Student: The target is an HU family DNA-binding protein from Bacteroidales.

Target sequence: MDNRTFIDKIAEKTGRSREEISDLTESLGVIVAEAIKDGDIVAIPSVGTFEPKLRAERITIHPSSGKKMLIPPKLTINFKPSSLLKQKIR

Starting binder sequence: DEDEDIIALALLIILAEAGDEELLIVLTAMVRIAKKVIKKAKKKKKKKKDDEEEEEKKVKKIEKIAKQLIKLFEILLEEIKEKKKKKKKKQ

Tutor: Every structure here, and every substitution's effect, comes from computation rather than measurement.

Student: What does V26I do in the binder's second helix?

Tutor: It is predicted to be harmless, without improving anything. Valine touches target V47, and isoleucine also reaches I44, but some first-helix contacts fade, perhaps offsetting that. The starting design remains the current lead.

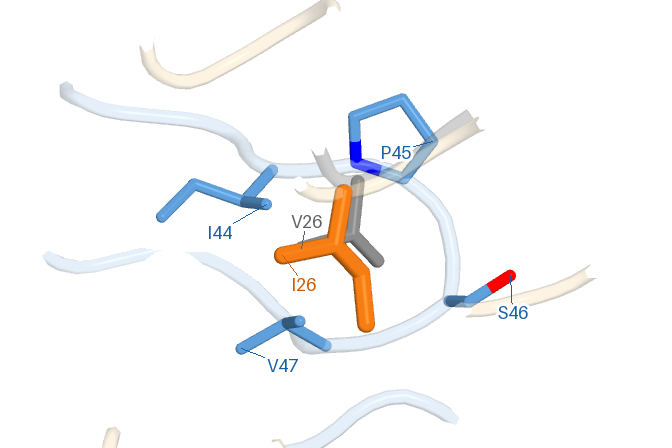
V26I beside target I44, P45, S46 and V47, with the old side chain gray, the new one orange and target residues blue. Each close-up shows one of several predicted models, with close polar atoms joined by dashes; the text goes by what most predictions agree on, which may be fewer bonds.

Student: And F73L, in the third helix?

Tutor: That is predicted to be helpful and enters the current lead. Phenylalanine rests against target L24 and L28, which leucine only grazes, while binder M30 gains contact with L28. Removing the ring may let neighbors settle better.

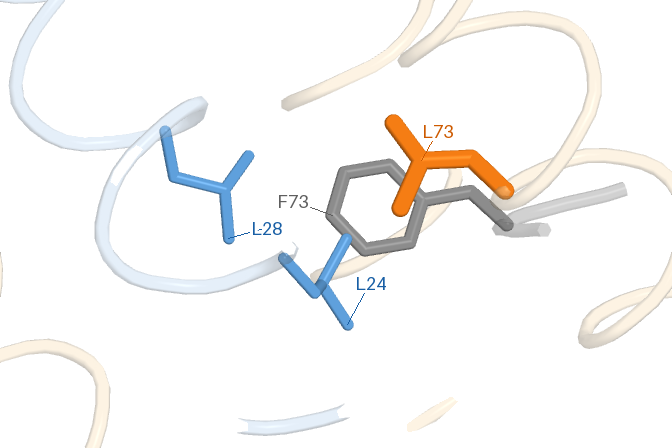
F73L with target L24 and L28.

Student: What about E4D with A66G?

Tutor: The pair is predicted to be harmless and is not kept. Shortening first-helix E4 loosens its contact with target G29 and V30, and glycine in the third helix scarcely reaches target I31. Neither contact seems essential.

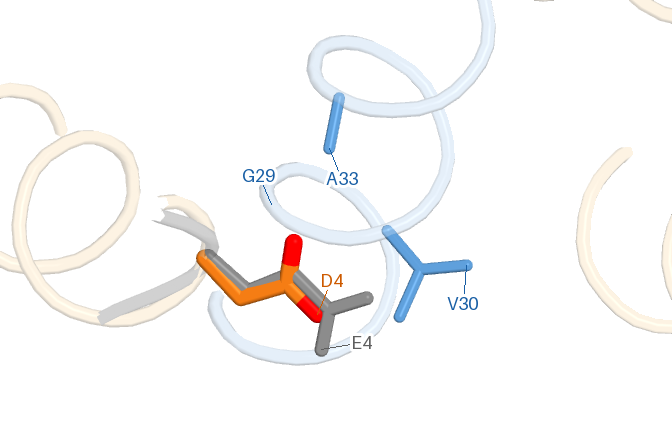
E4D near target G29, V30 and A33.

Student: How does L11I fare in the first helix?

Tutor: It is predicted to be helpful, so it stays. Isoleucine keeps leucine's contacts with target L28 and V47 and adds I44. Branching closer to the backbone may suit this hydrophobic patch.

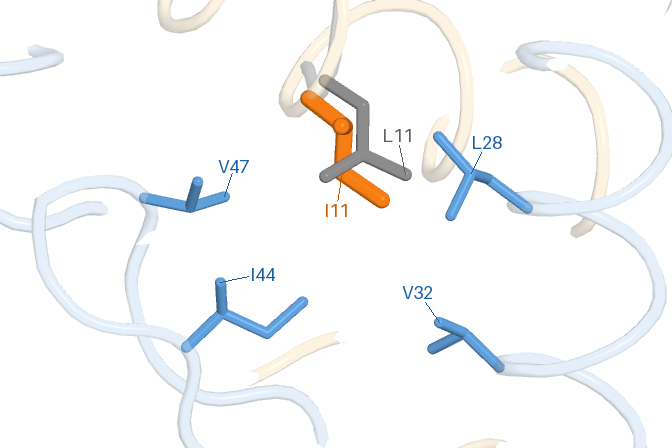
L11I among target L28, V32, I44 and V47.

Student: And M30V, in the second helix?

Tutor: The prediction is neutral, and methionine stays. Valine still meets target L28 but loses I44, so a shorter hydrophobic side chain appears tolerable.

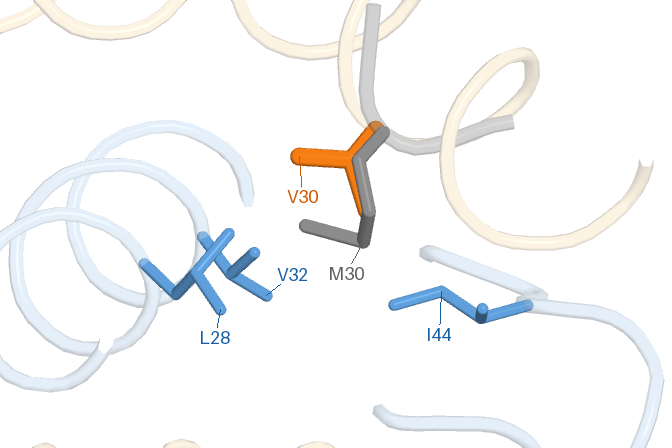
M30V with target L28, V32 and I44.

Student: What happens with I14R and L15E in the first helix?

Tutor: Together they are predicted to be very harmful and are dropped. Binder I14 lies against target S46, V47, L85 and K88, while L15 touches I10 and hydrogen-bonds through its backbone to K13. The variant has no reliable modelled placement. Burying charges in largely hydrophobic surroundings is a plausible cause, though neither substitution can be singled out.

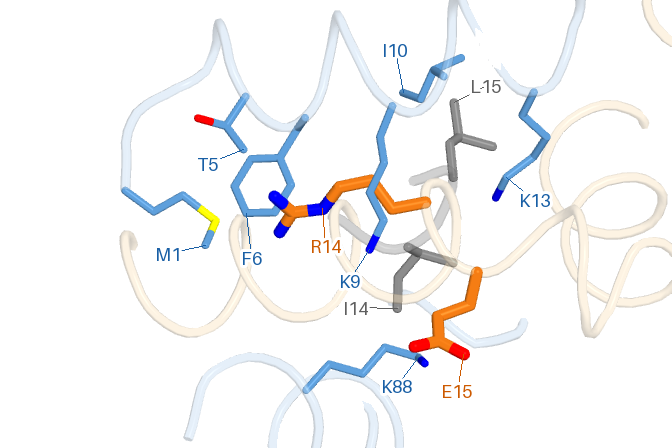
I14R and L15E overlaid on the earlier design's pose, near target M1, T5, F6, K9, I10, K13 and K88.

Student: What about L12M with K40R?

Tutor: This step is predicted to be helpful, and both join the current lead. In the first helix, methionine touches target N3, F6, I7, I10 and T25, just as leucine does. In the second, arginine preserves lysine's contact with target D38 and salt bridge to D40. These unchanged partners explain neither the gain nor which substitution supplies it.

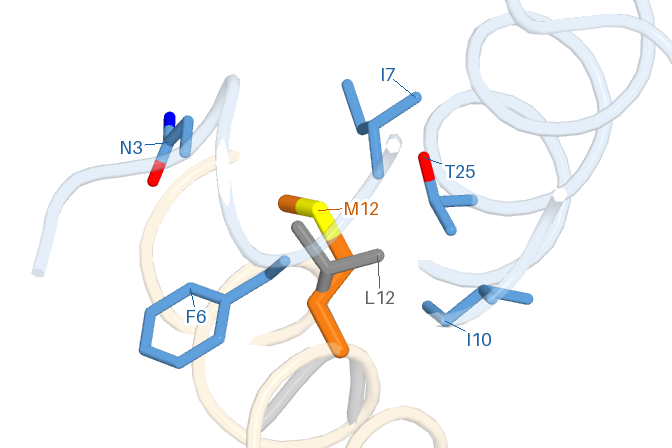
L12M against target N3, F6, I7, I10 and T25.

Student: And K58R, in the third helix?

Tutor: It is predicted to be harmless but is not adopted at this step. Lysine has no consistent partner, whereas arginine forms a salt bridge with target E34. Exposed charge pairs compete with water, which may limit the benefit.

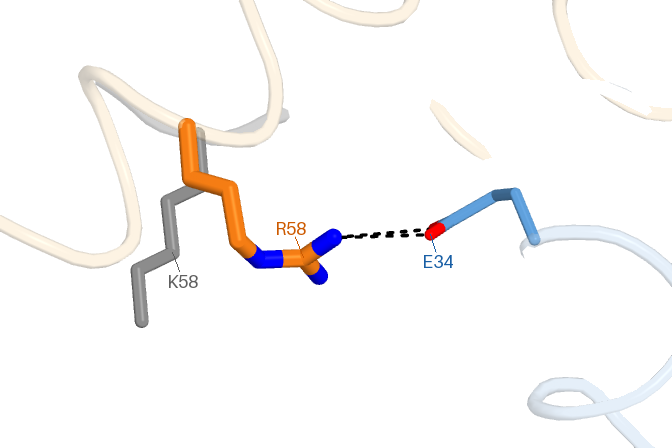
K58R with target E34.

Student: How do A34S and L72H do together?

Tutor: They come out as harmless in the prediction, leaving the current lead unchanged. Second-helix position 34 only brushes target I31 with either residue, and histidine in the third helix loosens leucine's contact with target L24. Both sites seem to accept some polarity.

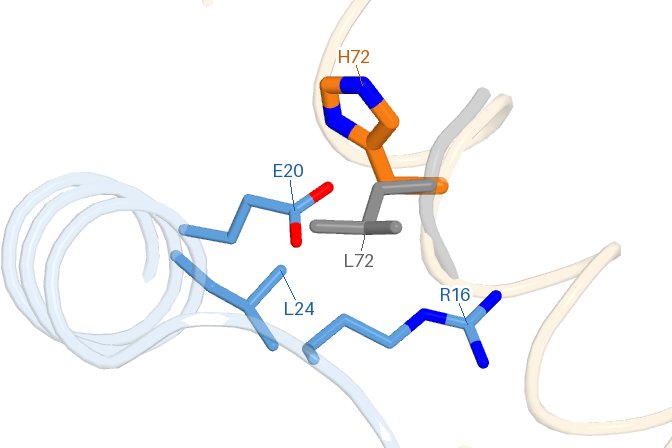
L72H near target R16, E20 and L24.

Student: What about M30L together with K58R?

Tutor: The combination is predicted to be helpful, and both are carried forward. Leucine keeps target L28 and I44 while giving up methionine's contact with V32, and arginine again pairs with target E34. Since K58R alone is neutral, the gain probably needs M30L, by itself or with the arginine. Leucine may fit this patch with less flexibility to lose.

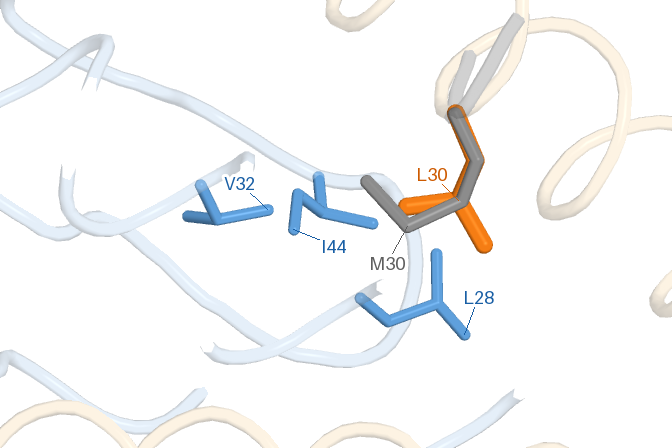
M30L with target L28, V32 and I44.

Student: And L69A with L72H?

Tutor: No real change is predicted, so both leucines stay. Third-helix L69 covers target L24, S27, L28 and I31, which alanine largely vacates. Histidine keeps leucine's contacts with target E20 and L24 and adds a hydrogen bond to E20. That bond, or binder L73 reaching target L28, may compensate.

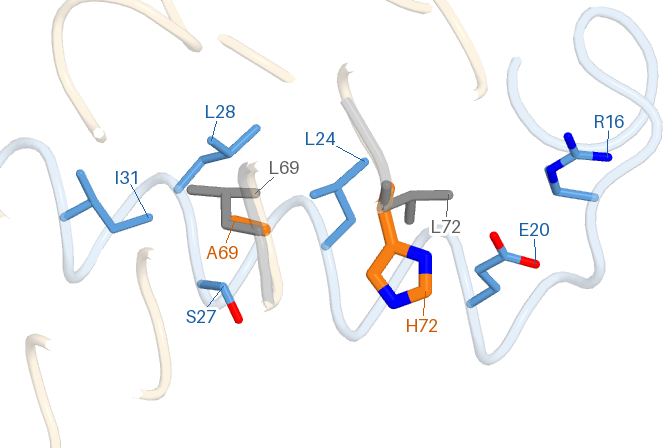
L69A and L72H beside target R16, E20, L24, S27, L28 and I31.

Student: What does A10I with L72H do?

Tutor: This pair is predicted to be very harmful and is discarded. First-helix A10 touches target F79, and isoleucine adds F50, but binder I11 loses target I44 and V47, and binder I13 loses L85. Histidine only skims target L24. Because L72H is tolerated in other pairings, I suspect the larger residue at 10 displaces the helix, although this step does not isolate it.

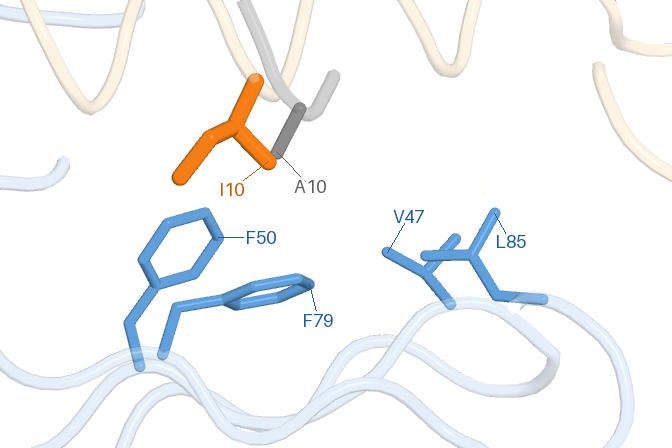
A10I among target V47, F50, F79 and L85.

Student: How about G19D with V26I?

Tutor: They are predicted to be harmless, and neither is kept. Position 19, in a binder loop, has no lasting target contact either way. Valine now only grazes target I44, P45 and S46, while isoleucine rests on P45, again without evident benefit.

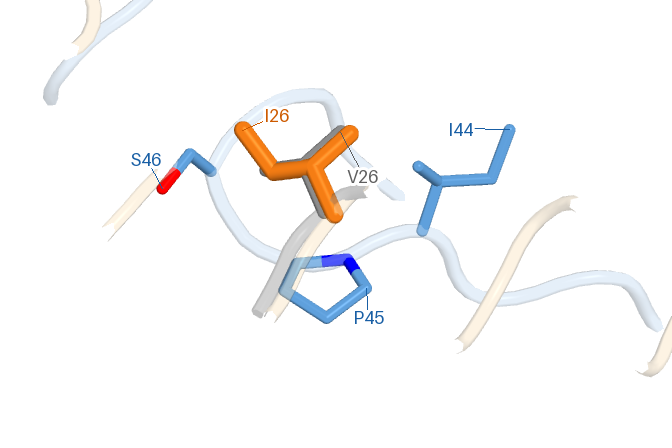
V26I near target I44, P45 and S46.

Student: And L9N with I14M, both in the first helix?

Tutor: The predicted effect is harmful, so the current lead stands. Asparagine trades leucine's contact with target F6 for a hydrogen bond to N3. Methionine retains isoleucine's contacts with target S46, V47, L84 and L85 and adds K88, but binder I11 loses V47. Lost hydrophobic cover or altered shape could be responsible.

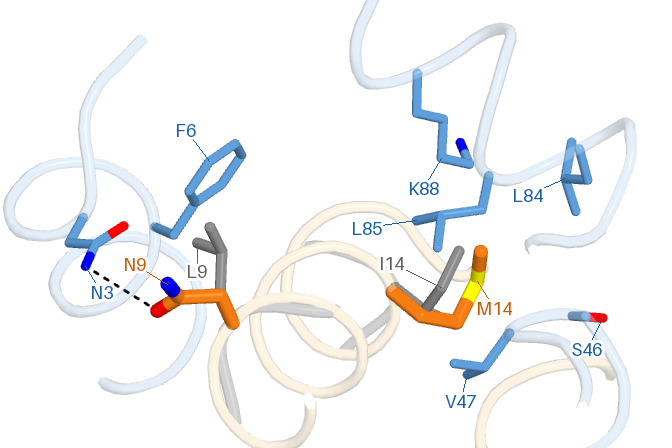
I14M and L9N with target N3, F6, S46, V47, L84, L85 and K88.

Student: What about I13M, in the same helix?

Tutor: It is predicted to be harmless, and isoleucine remains. Methionine holds on to target F6 and L85 but loses K88, which binder I14 picks up. Either hydrophobic shape seems acceptable.

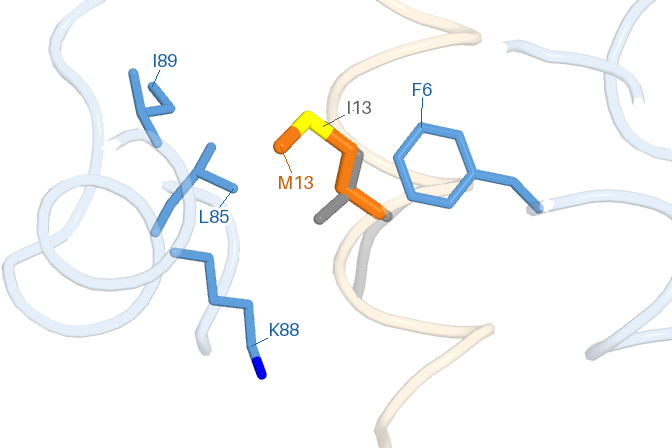
I13M near target F6, L85, K88 and I89.

Student: And A8Q with A16E, also in that helix?

Tutor: They are predicted to be harmful and are left out. Glutamine reaches target T25 and E26, where alanine makes little contact. A16 nestles against target F6, K9 and I10, with a backbone hydrogen bond to K13, whereas glutamate touches only T5 and F6. Binder E17 also loses its salt bridge to target K9. Crowding at 16 is plausible, but the two effects cannot be separated.

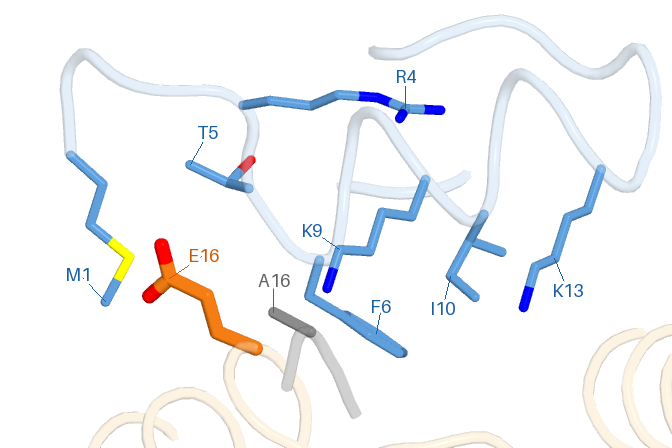
A16E with target M1, R4, T5, F6, K9, I10 and K13.

Student: Which design comes out best overall?

Tutor: The current lead, carrying L11I, L12M, M30L, K40R, K58R and F73L. It is predicted to be far better than the start, with a confidently modelled interface.

Final binder sequence: DEDEDIIALAIMIILAEAGDEELLIVLTALVRIAKKVIKRAKKKKKKKKDDEEEEEKRVKKIEKIAKQLIKLLEILLEEIKEKKKKKKKKQ

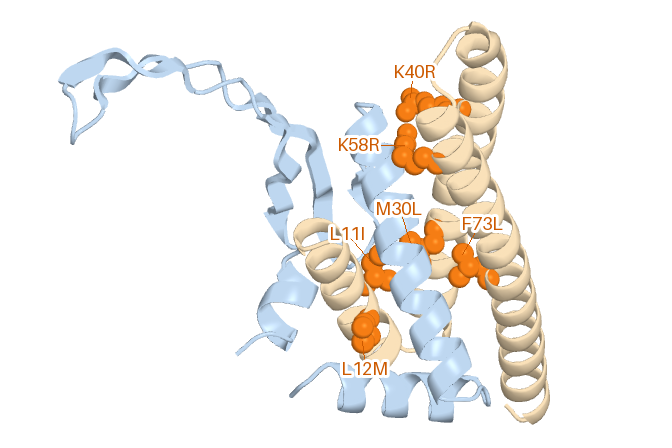
The final complex, with the target pale blue, the binder pale orange and side chains that differ from the start as orange spheres.

Student: So what does this target want from a binder?

Tutor: The predictions favor a well-fitted hydrophobic first helix. Binder I7 meets target V32 and F50, I11 meets L28, I44 and V47, M12 and I13 cover F6, and I14 lies against V47, L84 and L85. Small alanines appear to suit positions 10 and 16, with the nearby backbone hydrogen-bonding to target K13.

In the other helices, they favor leucine at binder 30, against target L28 and I44, and leucine over phenylalanine at 73, near L24. Binder R40, K44 and R58 face target E34, D38 and D40, and binder E17 pairs with K9, though an added salt bridge alone brings no predicted gain. Binder positions 26, 69 and 72 seem more forgiving.

The predictions argue against charges at binder 14 and 15, bulk at 10 or 16, and polarity at 9 alongside methionine at 14, with the caveat that all these warnings come from paired substitutions.